# Mutating a minibinder against a Prolixibacter protein

The target is the dinitrogenase iron-molybdenum cofactor biosynthesis domain-containing protein from Prolixibacter.

Target sequence: MKESLRFAFAVNQGHAFEKKHFGEAERFLIYEHRDDELSLIDEYQNPFIQSGEEFLHGSPRKGKAIISFLKELGVDVLVAREFGRNLHMVREYFIPVIISATCIGEVTEVLLKHIYWLKEEKRKTVRHYALYQINLGILKMPQRFDKNYQTEEQ

Starting binder: MSPELEEIAKALEARPVNGETLKGVRQIIDFIKKREERIQKELAEVKANGEDTSEIEEKLKELNENGKEAFEYFSELADKIEKALKQ

Folding the sequences together gives this model.
């Protein structure tokens, strides 16, 4: 059985985590956990980054397009500073991890330490994955993050 | 094409005709190729280990059919954009 886990990190051009909504990320770094290592295997420019006023359409289409893109990349876990309104859609397809740090190395260390917990979450047969948070170097399992994100499911 | 690739196509077609859109379309073409290559590698590894390949072969067949259609679609879209930019 394959025991890999694939992560997308929502970052800016300097490879620091994007401060805003994951859809504003300039780049997605693809990390994969395999053979007890968590390593960068690929990266992509966000193909929708300059889609503001030219879309003439709200953010839902942009968010759905990005989610579709990451799903096609085989992503299991989406790591970002903010998910915005799209959190409920994100949880349908990915395990969301909210981080407060901007440094990739700090985040990869925590994810690696808790990789078993994330693999267990992936194995669940749920409609929406739990929301995880990295705070002060600790991966925390799910909290009521924001009532606005959850009103559609209640 | 898969519903996900159709959604990506709709989003790219709604963008203005410019170099950034072309770059985005070309990036989609690239990951379609990379995804197929990765699954082919995985199949070869499973076969080499003498393991049951039926699940991977079914997935690969589905990806090949959708991937070929998508590759042609996005390649044509890239060609259209490229042509428009030369005018």
């Amino acid at each position: 059985m394959k025991e890999s886990l694939r992560f997308a990190f929502a970052v800016n051009q300097g490879h620091a985590f994007e401060k805003k909504h994951f859809g504003e990320a300039e780049r997605f770094l693809i990390y994969e956990h395999r053979d007890d290592e968590l390593s960068l295997i690929d990266e992509y420019q966000n193909p929708f980054i300059q889609s503001g006023e030219e879309f003439l359409h709200g953010s839902p289409r942009k968010g759905k397009a990005i989610i579709s893109f990451l799903k096609e990349l085989g992503v299991d876990v989406l790591v970002a500073r903010e998910f915005g309104r799209n959190l409920h859609m994100v949880r349908e397809y990915f395990i969301p991890v909210i981080i407060s740090a901007t440094c990739i190395g700090e985040v990869t260390e925590v994810l690696l330490k808790h990789i078993y917990w994330l693999k267990e979450e992936k194995r669940k047969t749920v409609r929406h994955y739990a929301l995880y948070q990295i705070n002060l170097g600790i991966l925390k399992m799910p909290q009521r993050f924001d009532k606005n994100y959850q009103t559609e499911e209640q | 094409m898969s519903p996900e690739l159709e959604e990506i196509a709709k989003a790219l077609e709604a963008r203005p005709v410019n170099g950034e859109t072309l770059k985005g379309v070309r990036q989609i073409i690239d990951f379609i190729k990379k995804r197929e290559e990765r699954i082919q590698k995985e199949l070869a590894e499973v076969k080499a280990n003498g393991e049951d390949t039926s699940e991977i072969e079914e997935k690969l067949k589905e990806l090949n059919e959708n991937g070929k259609e998508a590759f042609e679609y996005f390649s044509e879209l890239a060609d259209k954009i490229e042509k428009a930019l030369k005018q």

Every structure and binding outcome here is a prediction from a modeled interface, not a measurement.

## E4N

In binder helix 1, E4 lies against the target's S68, K71 and E72 and forms a salt bridge with K71. With E4N, predicted affinity goes up.

N4 touches the same residues and hydrogen bonds to both K71 and E72. Removing a negative charge from beside E72 probably outweighs the lost salt bridge, though a new one also appears between binder E45 and target R34. This mutant becomes the current lead.

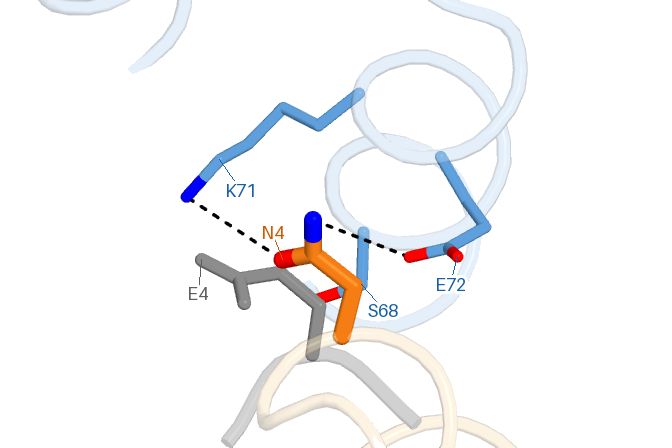
E4N, with the old side chain in gray, the new one in orange, and target residues S68, K71 and E72 in blue. These views use one predicted model apiece and draw its polar contacts as dashes; only those that persist from model to model count as bonds in the text.

## E7R

One turn along helix 1, E7 rests on the target's K64 and S68. The predicted effect of E7R is that binding gets much weaker.

The mutant cannot be placed reliably on the target, so there are no new contacts to read. A plausible cause is repulsion between the arginine and K64, where glutamate offers a complementary charge. E7 stays.

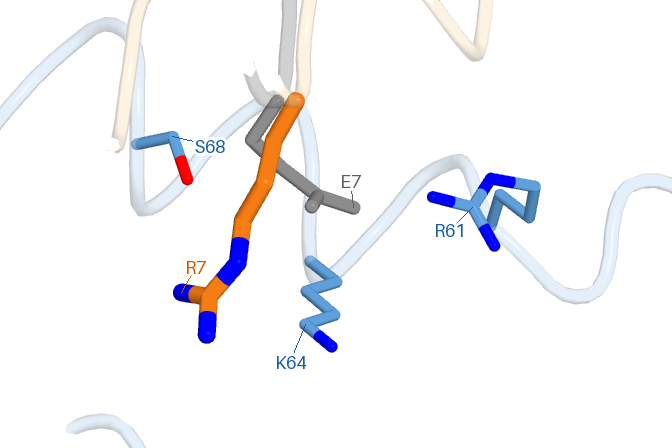
E7R laid onto the current lead's pose, with target residues R61, K64 and S68.

## R35Q

From binder helix 2, R35 leans on the target's E72 and forms a salt bridge with it. For complex formation, the modeled consequence of R35Q is a large loss.

Q35 hydrogen bonds to the backbone of E72, but the salt bridge is gone, as is the one between binder E45 and target R34. A neutral hydrogen bond seems a poor substitute for a positive charge beside this acid. The current lead keeps R35.

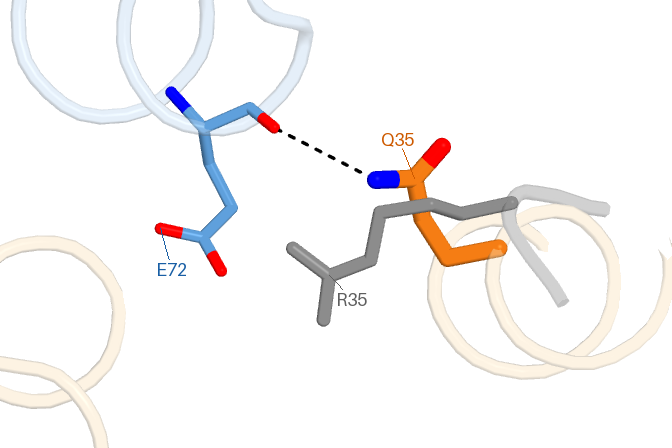
R35Q beside target residue E72.

## N4F

The binder's N4 contacts the target's S68, K71 and E72, hydrogen bonding to the last two. N4F sends predicted affinity sharply down.

F4 sits against S68, F69 and E72, and the binder shifts. Its S2 and L5 lose their contacts with target E72, and its E7 leaves target K64, while new hydrogen bonds form to target E43 and Q45. The ring cannot replace the amide's hydrogen bonds, and its bulk probably displaces helix 1. N4 is retained.

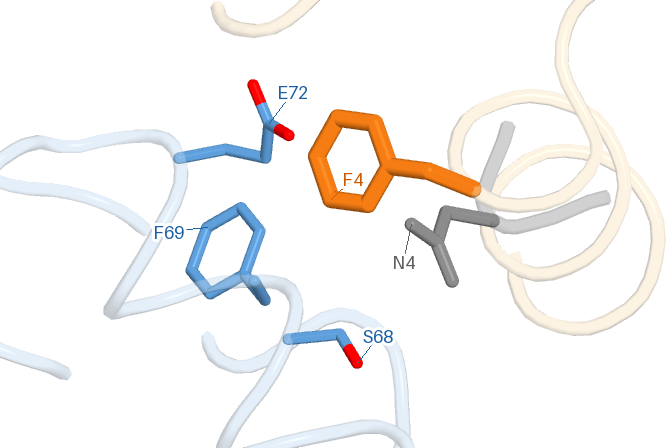
N4F with the old binder laid onto the new pose, showing target residues S68, F69 and E72.

## Q27L

Q27, in binder helix 2, lies against Q45 on a target strand. Binding is expected to get much stronger with Q27L.

L27 keeps that contact and also reaches the target's P47. Leucine likely suits the nonpolar proline ring and avoids the cost of partly burying an amide. The gain comes even though binder N4 loses its hydrogen bond to target K71 and binder A11 comes off target F48. The current lead now carries E4N and Q27L.

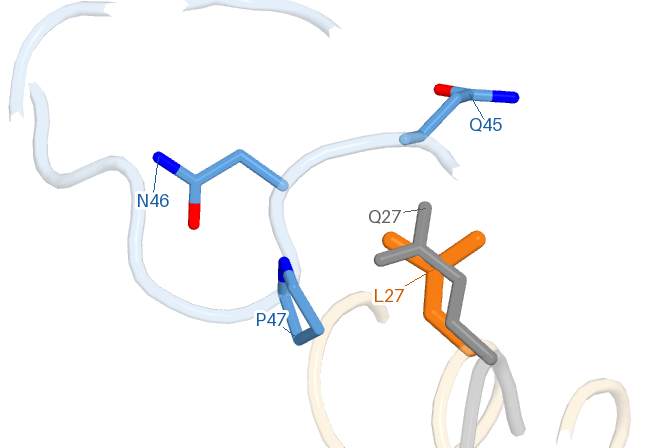
Q27L with target residues Q45, N46 and P47.

## F31I

The ring of F31, in binder helix 2, sits among the target's Y44, F69, E72 and L73. F31I brings a large computed loss in complex formation.

I31 still touches Y44, F69 and L73 but misses E72. Binder S2 and N4 also lose contacts with E72, and binder I8 leaves target F48. Added contacts from binder A11 and L27 do not compensate. A smaller, branched side chain apparently fills this site less well than a flat ring, and F31 stays.

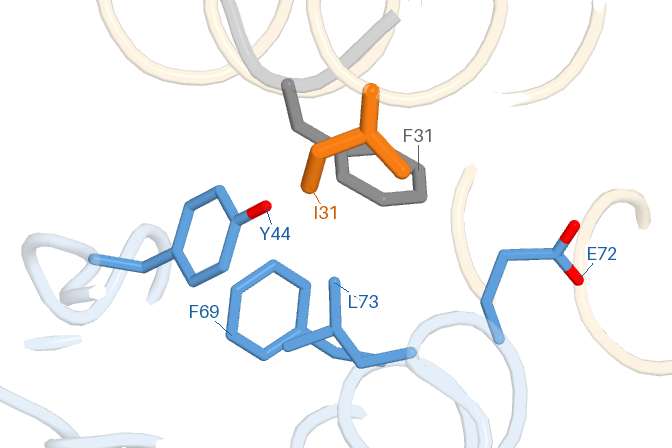
F31I among target residues Y44, F69, E72 and L73.

## K34E

Further along helix 2, K34 forms a salt bridge with the target's D42, hydrogen bonds to the backbone of E43 and rests on Y44. Predicted affinity for K34E is far down.

No dependable bound arrangement emerges. The reversal would put an acid next to D42 and remove the donor for the backbone hydrogen bond, which probably accounts for the drop. The current lead is unchanged.

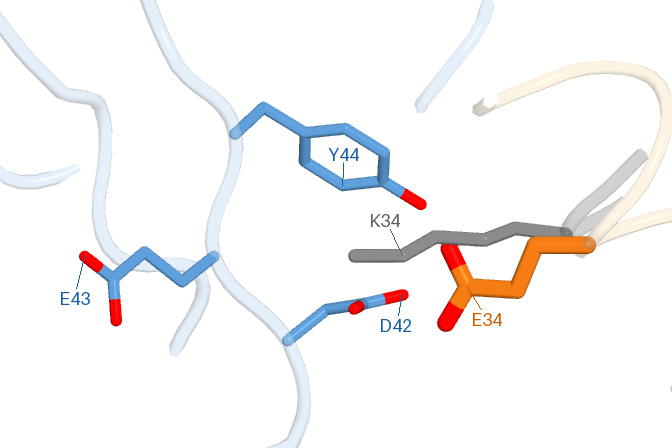
K34E laid onto the current lead's pose, with target residues D42, E43 and Y44.

## E20R

Early in binder helix 2, E20 touches Q50 and S51 in a target loop, hydrogen bonding to both the side chain and backbone of S51. E20R is predicted to make binding neither appreciably stronger nor weaker.

R20 keeps only the Q50 contact. Meanwhile, binder R15 gains contact with target F48 and a salt bridge with target E54, which may offset the lost hydrogen bonds. The mutation is not carried forward.

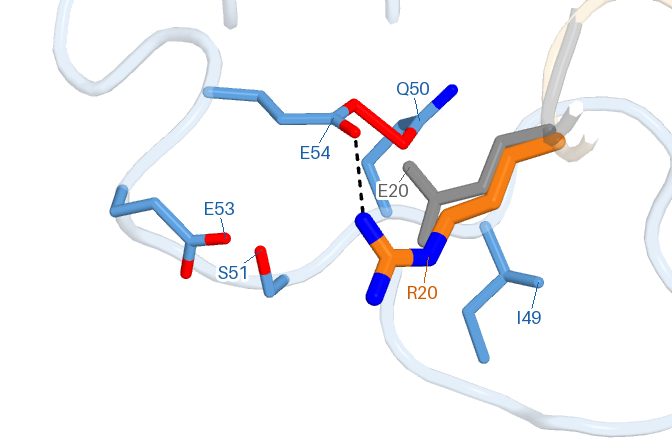
E20R near target residues I49, Q50, S51, E53 and E54.

## I8R

I8, in binder helix 1, nestles against the target's F48, S68 and F69. The modeled consequence of I8R is a large loss in complex formation.

This mutant's pose is too uncertain to interpret. The likely problem is that a long, charged side chain would have to shed water to sit between two phenylalanines, in a space that isoleucine fills compactly. I8 stays.

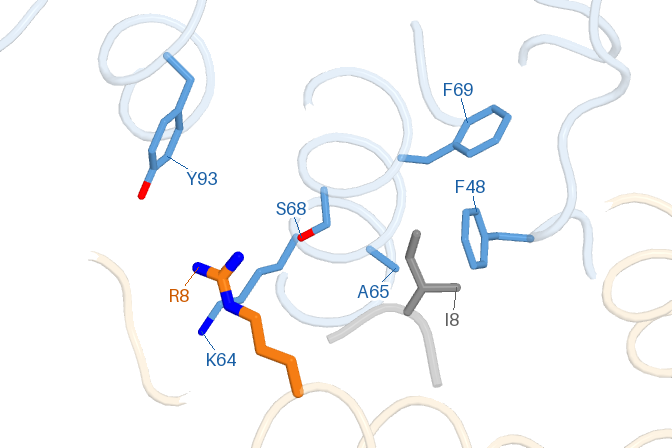
I8R laid onto the current lead's pose, with target residues including F48, A65, S68 and F69.

## E36D

E36 is in binder helix 2 and has no lasting contact with the target. Predicted affinity for E36D is about flat.

D36 does not engage the target either, so shortening the acid probably matters little. Binder R15 picks up contacts with target F48, including a backbone hydrogen bond, without evident benefit. The current lead keeps E36.

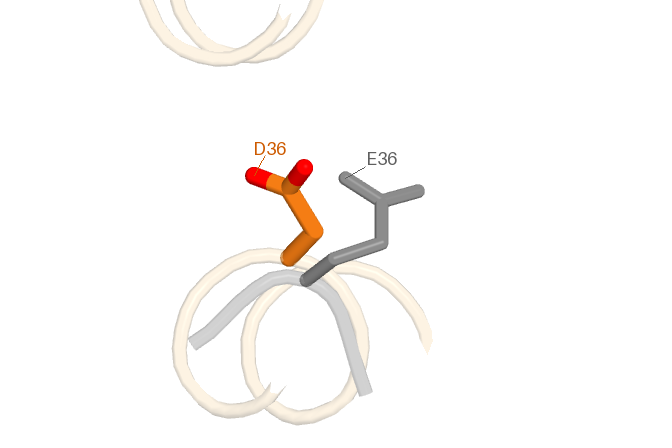
E36D, with no target residue close enough to be drawn.

## P16V

P16, in the loop between binder helices 1 and 2, only grazes the target's Q50. The expected effect of P16V is much weaker binding.

V16 touches target E53, and binder R15 gains contact with target F55, so the contacts do not explain the drop. One possibility is that proline's restricted backbone holds the loop in a useful shape. P16 is retained.

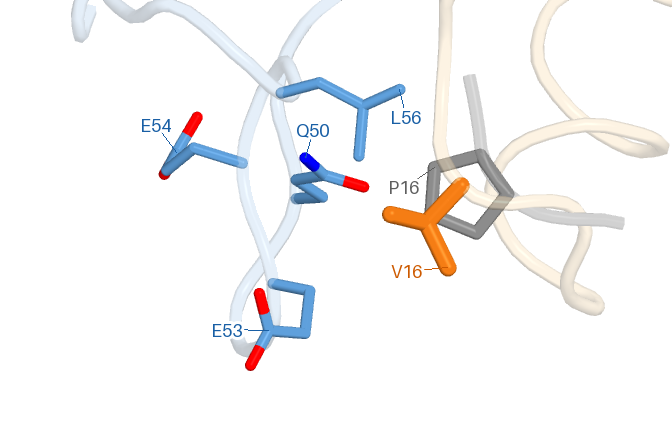
P16V near target residues Q50, E53, E54 and L56.

## I8T

This mutation puts threonine in place of binder I8, which contacts the target's F48, S68 and F69. For complex formation, the computed result is a large loss.

T8 reaches only F48, and binder N4 loses its hydrogen bond to target E72. New contacts from binder R15 and K34 do not make up for this. Threonine is branched like isoleucine but smaller and polar. Taken with I8R, this suggests that the site needs nonpolar bulk, and the current lead keeps I8.

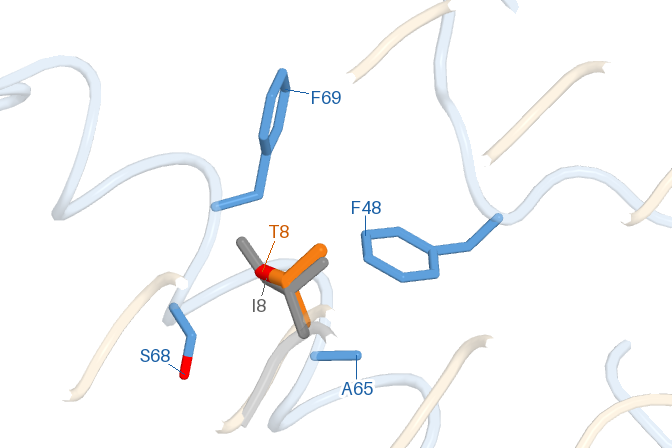
I8T with target residues F48, A65, S68 and F69.

## A14K

At the end of binder helix 1, A14 touches the target's R61. With A14K, predicted affinity stays roughly level.

K14 keeps the contact but brings a positive charge close to R61, while binder R15 trades a backbone hydrogen bond with target I49 for contacts with F48. The flexible lysine may limit repulsion by keeping its tip in water. The mutation is not kept.

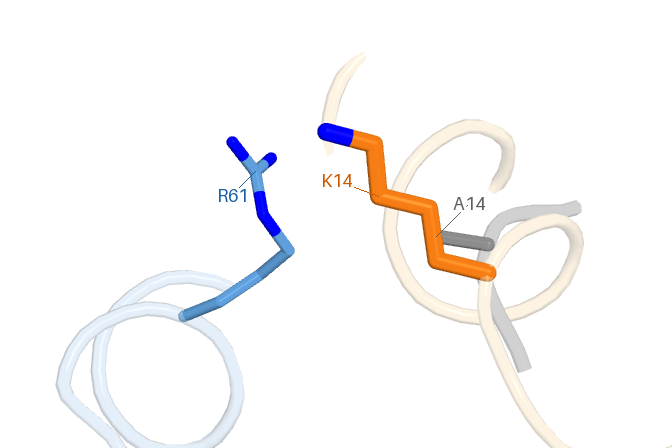
A14K beside target residue R61.

## F31L

Here leucine replaces binder F31, which lies against the target's Y44, F69, E72 and L73. Binding is predicted to get weaker.

Like isoleucine, L31 holds Y44, F69 and L73 but loses E72. Binder R15 also exchanges a backbone hydrogen bond with target P47 for contacts with F48. The penalty is milder than for F31I, perhaps because leucine is closer in shape to phenylalanine, but neither seems to match the ring's reach. F31 stays.

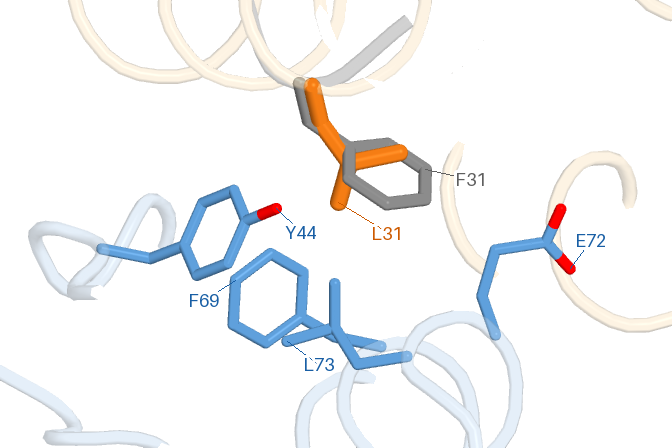
F31L among target residues Y44, F69, E72 and L73.

## A11Y

A11, in binder helix 1, makes only glancing contact with the target's A65. The modeled consequence of A11Y for complex formation is a gain.

Y11 lies against the target's F48, R61, K62 and A65, although binder R15 loses its hydrogen bond to the backbone of target P47. The ring probably fills space that alanine leaves open, meeting F48 and the nonpolar stems of R61 and K62. This mutant becomes the current lead.

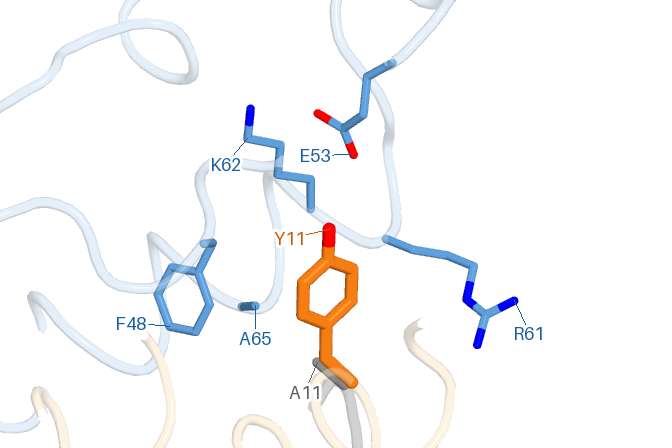
A11Y with target residues F48, E53, R61, K62 and A65.

## E4N, Q27L and A11Y together

The best design overall carries these three mutations and is predicted to bind far better than the starting binder, with a confidently modeled interface.

Final binder: MSPNLEEIAKYLEARPVNGETLKGVRLIIDFIKKREERIQKELAEVKANGEDTSEIEEKLKELNENGKEAFEYFSELADKIEKALKQ

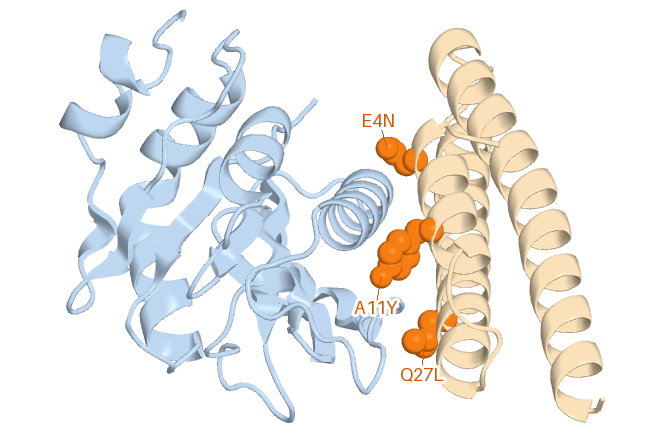
The final complex, with the target in pale blue, the binder in pale orange, and the side chains changed by E4N, A11Y and Q27L as orange spheres.

## What this target wants from a binder

The predictions favor a well-filled, largely nonpolar core contributed by two binder helices. On helix 1, I8 meets the target's F48 and F69, and an aromatic Y11 spans F48 and the helix bearing R61, K62 and A65. On helix 2, L27 covers the target's Q45 and P47, while F31 lies against Y44, F69, E72 and L73. Hydrophobicity alone appears insufficient at position 31, where the ring beats both aliphatic replacements.

Around that core, the predictions favor complementary charges: binder E7 with target K64, binder K34 with target D42, and binder R35 with target E72. Binder position 4 faces both K71 and E72 on the target, and a small, neutral hydrogen bonder does best of the residues tried. Proline is favored over valine at binder position 16, possibly for loop shape.

The binder changes to avoid, by these predictions, are charge reversal at 7 or 34, loss of the charge at 35, a bulky ring at 4, a polar or charged residue at 8, and a smaller side chain at 31. Positions 14, 20 and 36 each tolerate the one substitution tried, with no clear gain in predicted binding.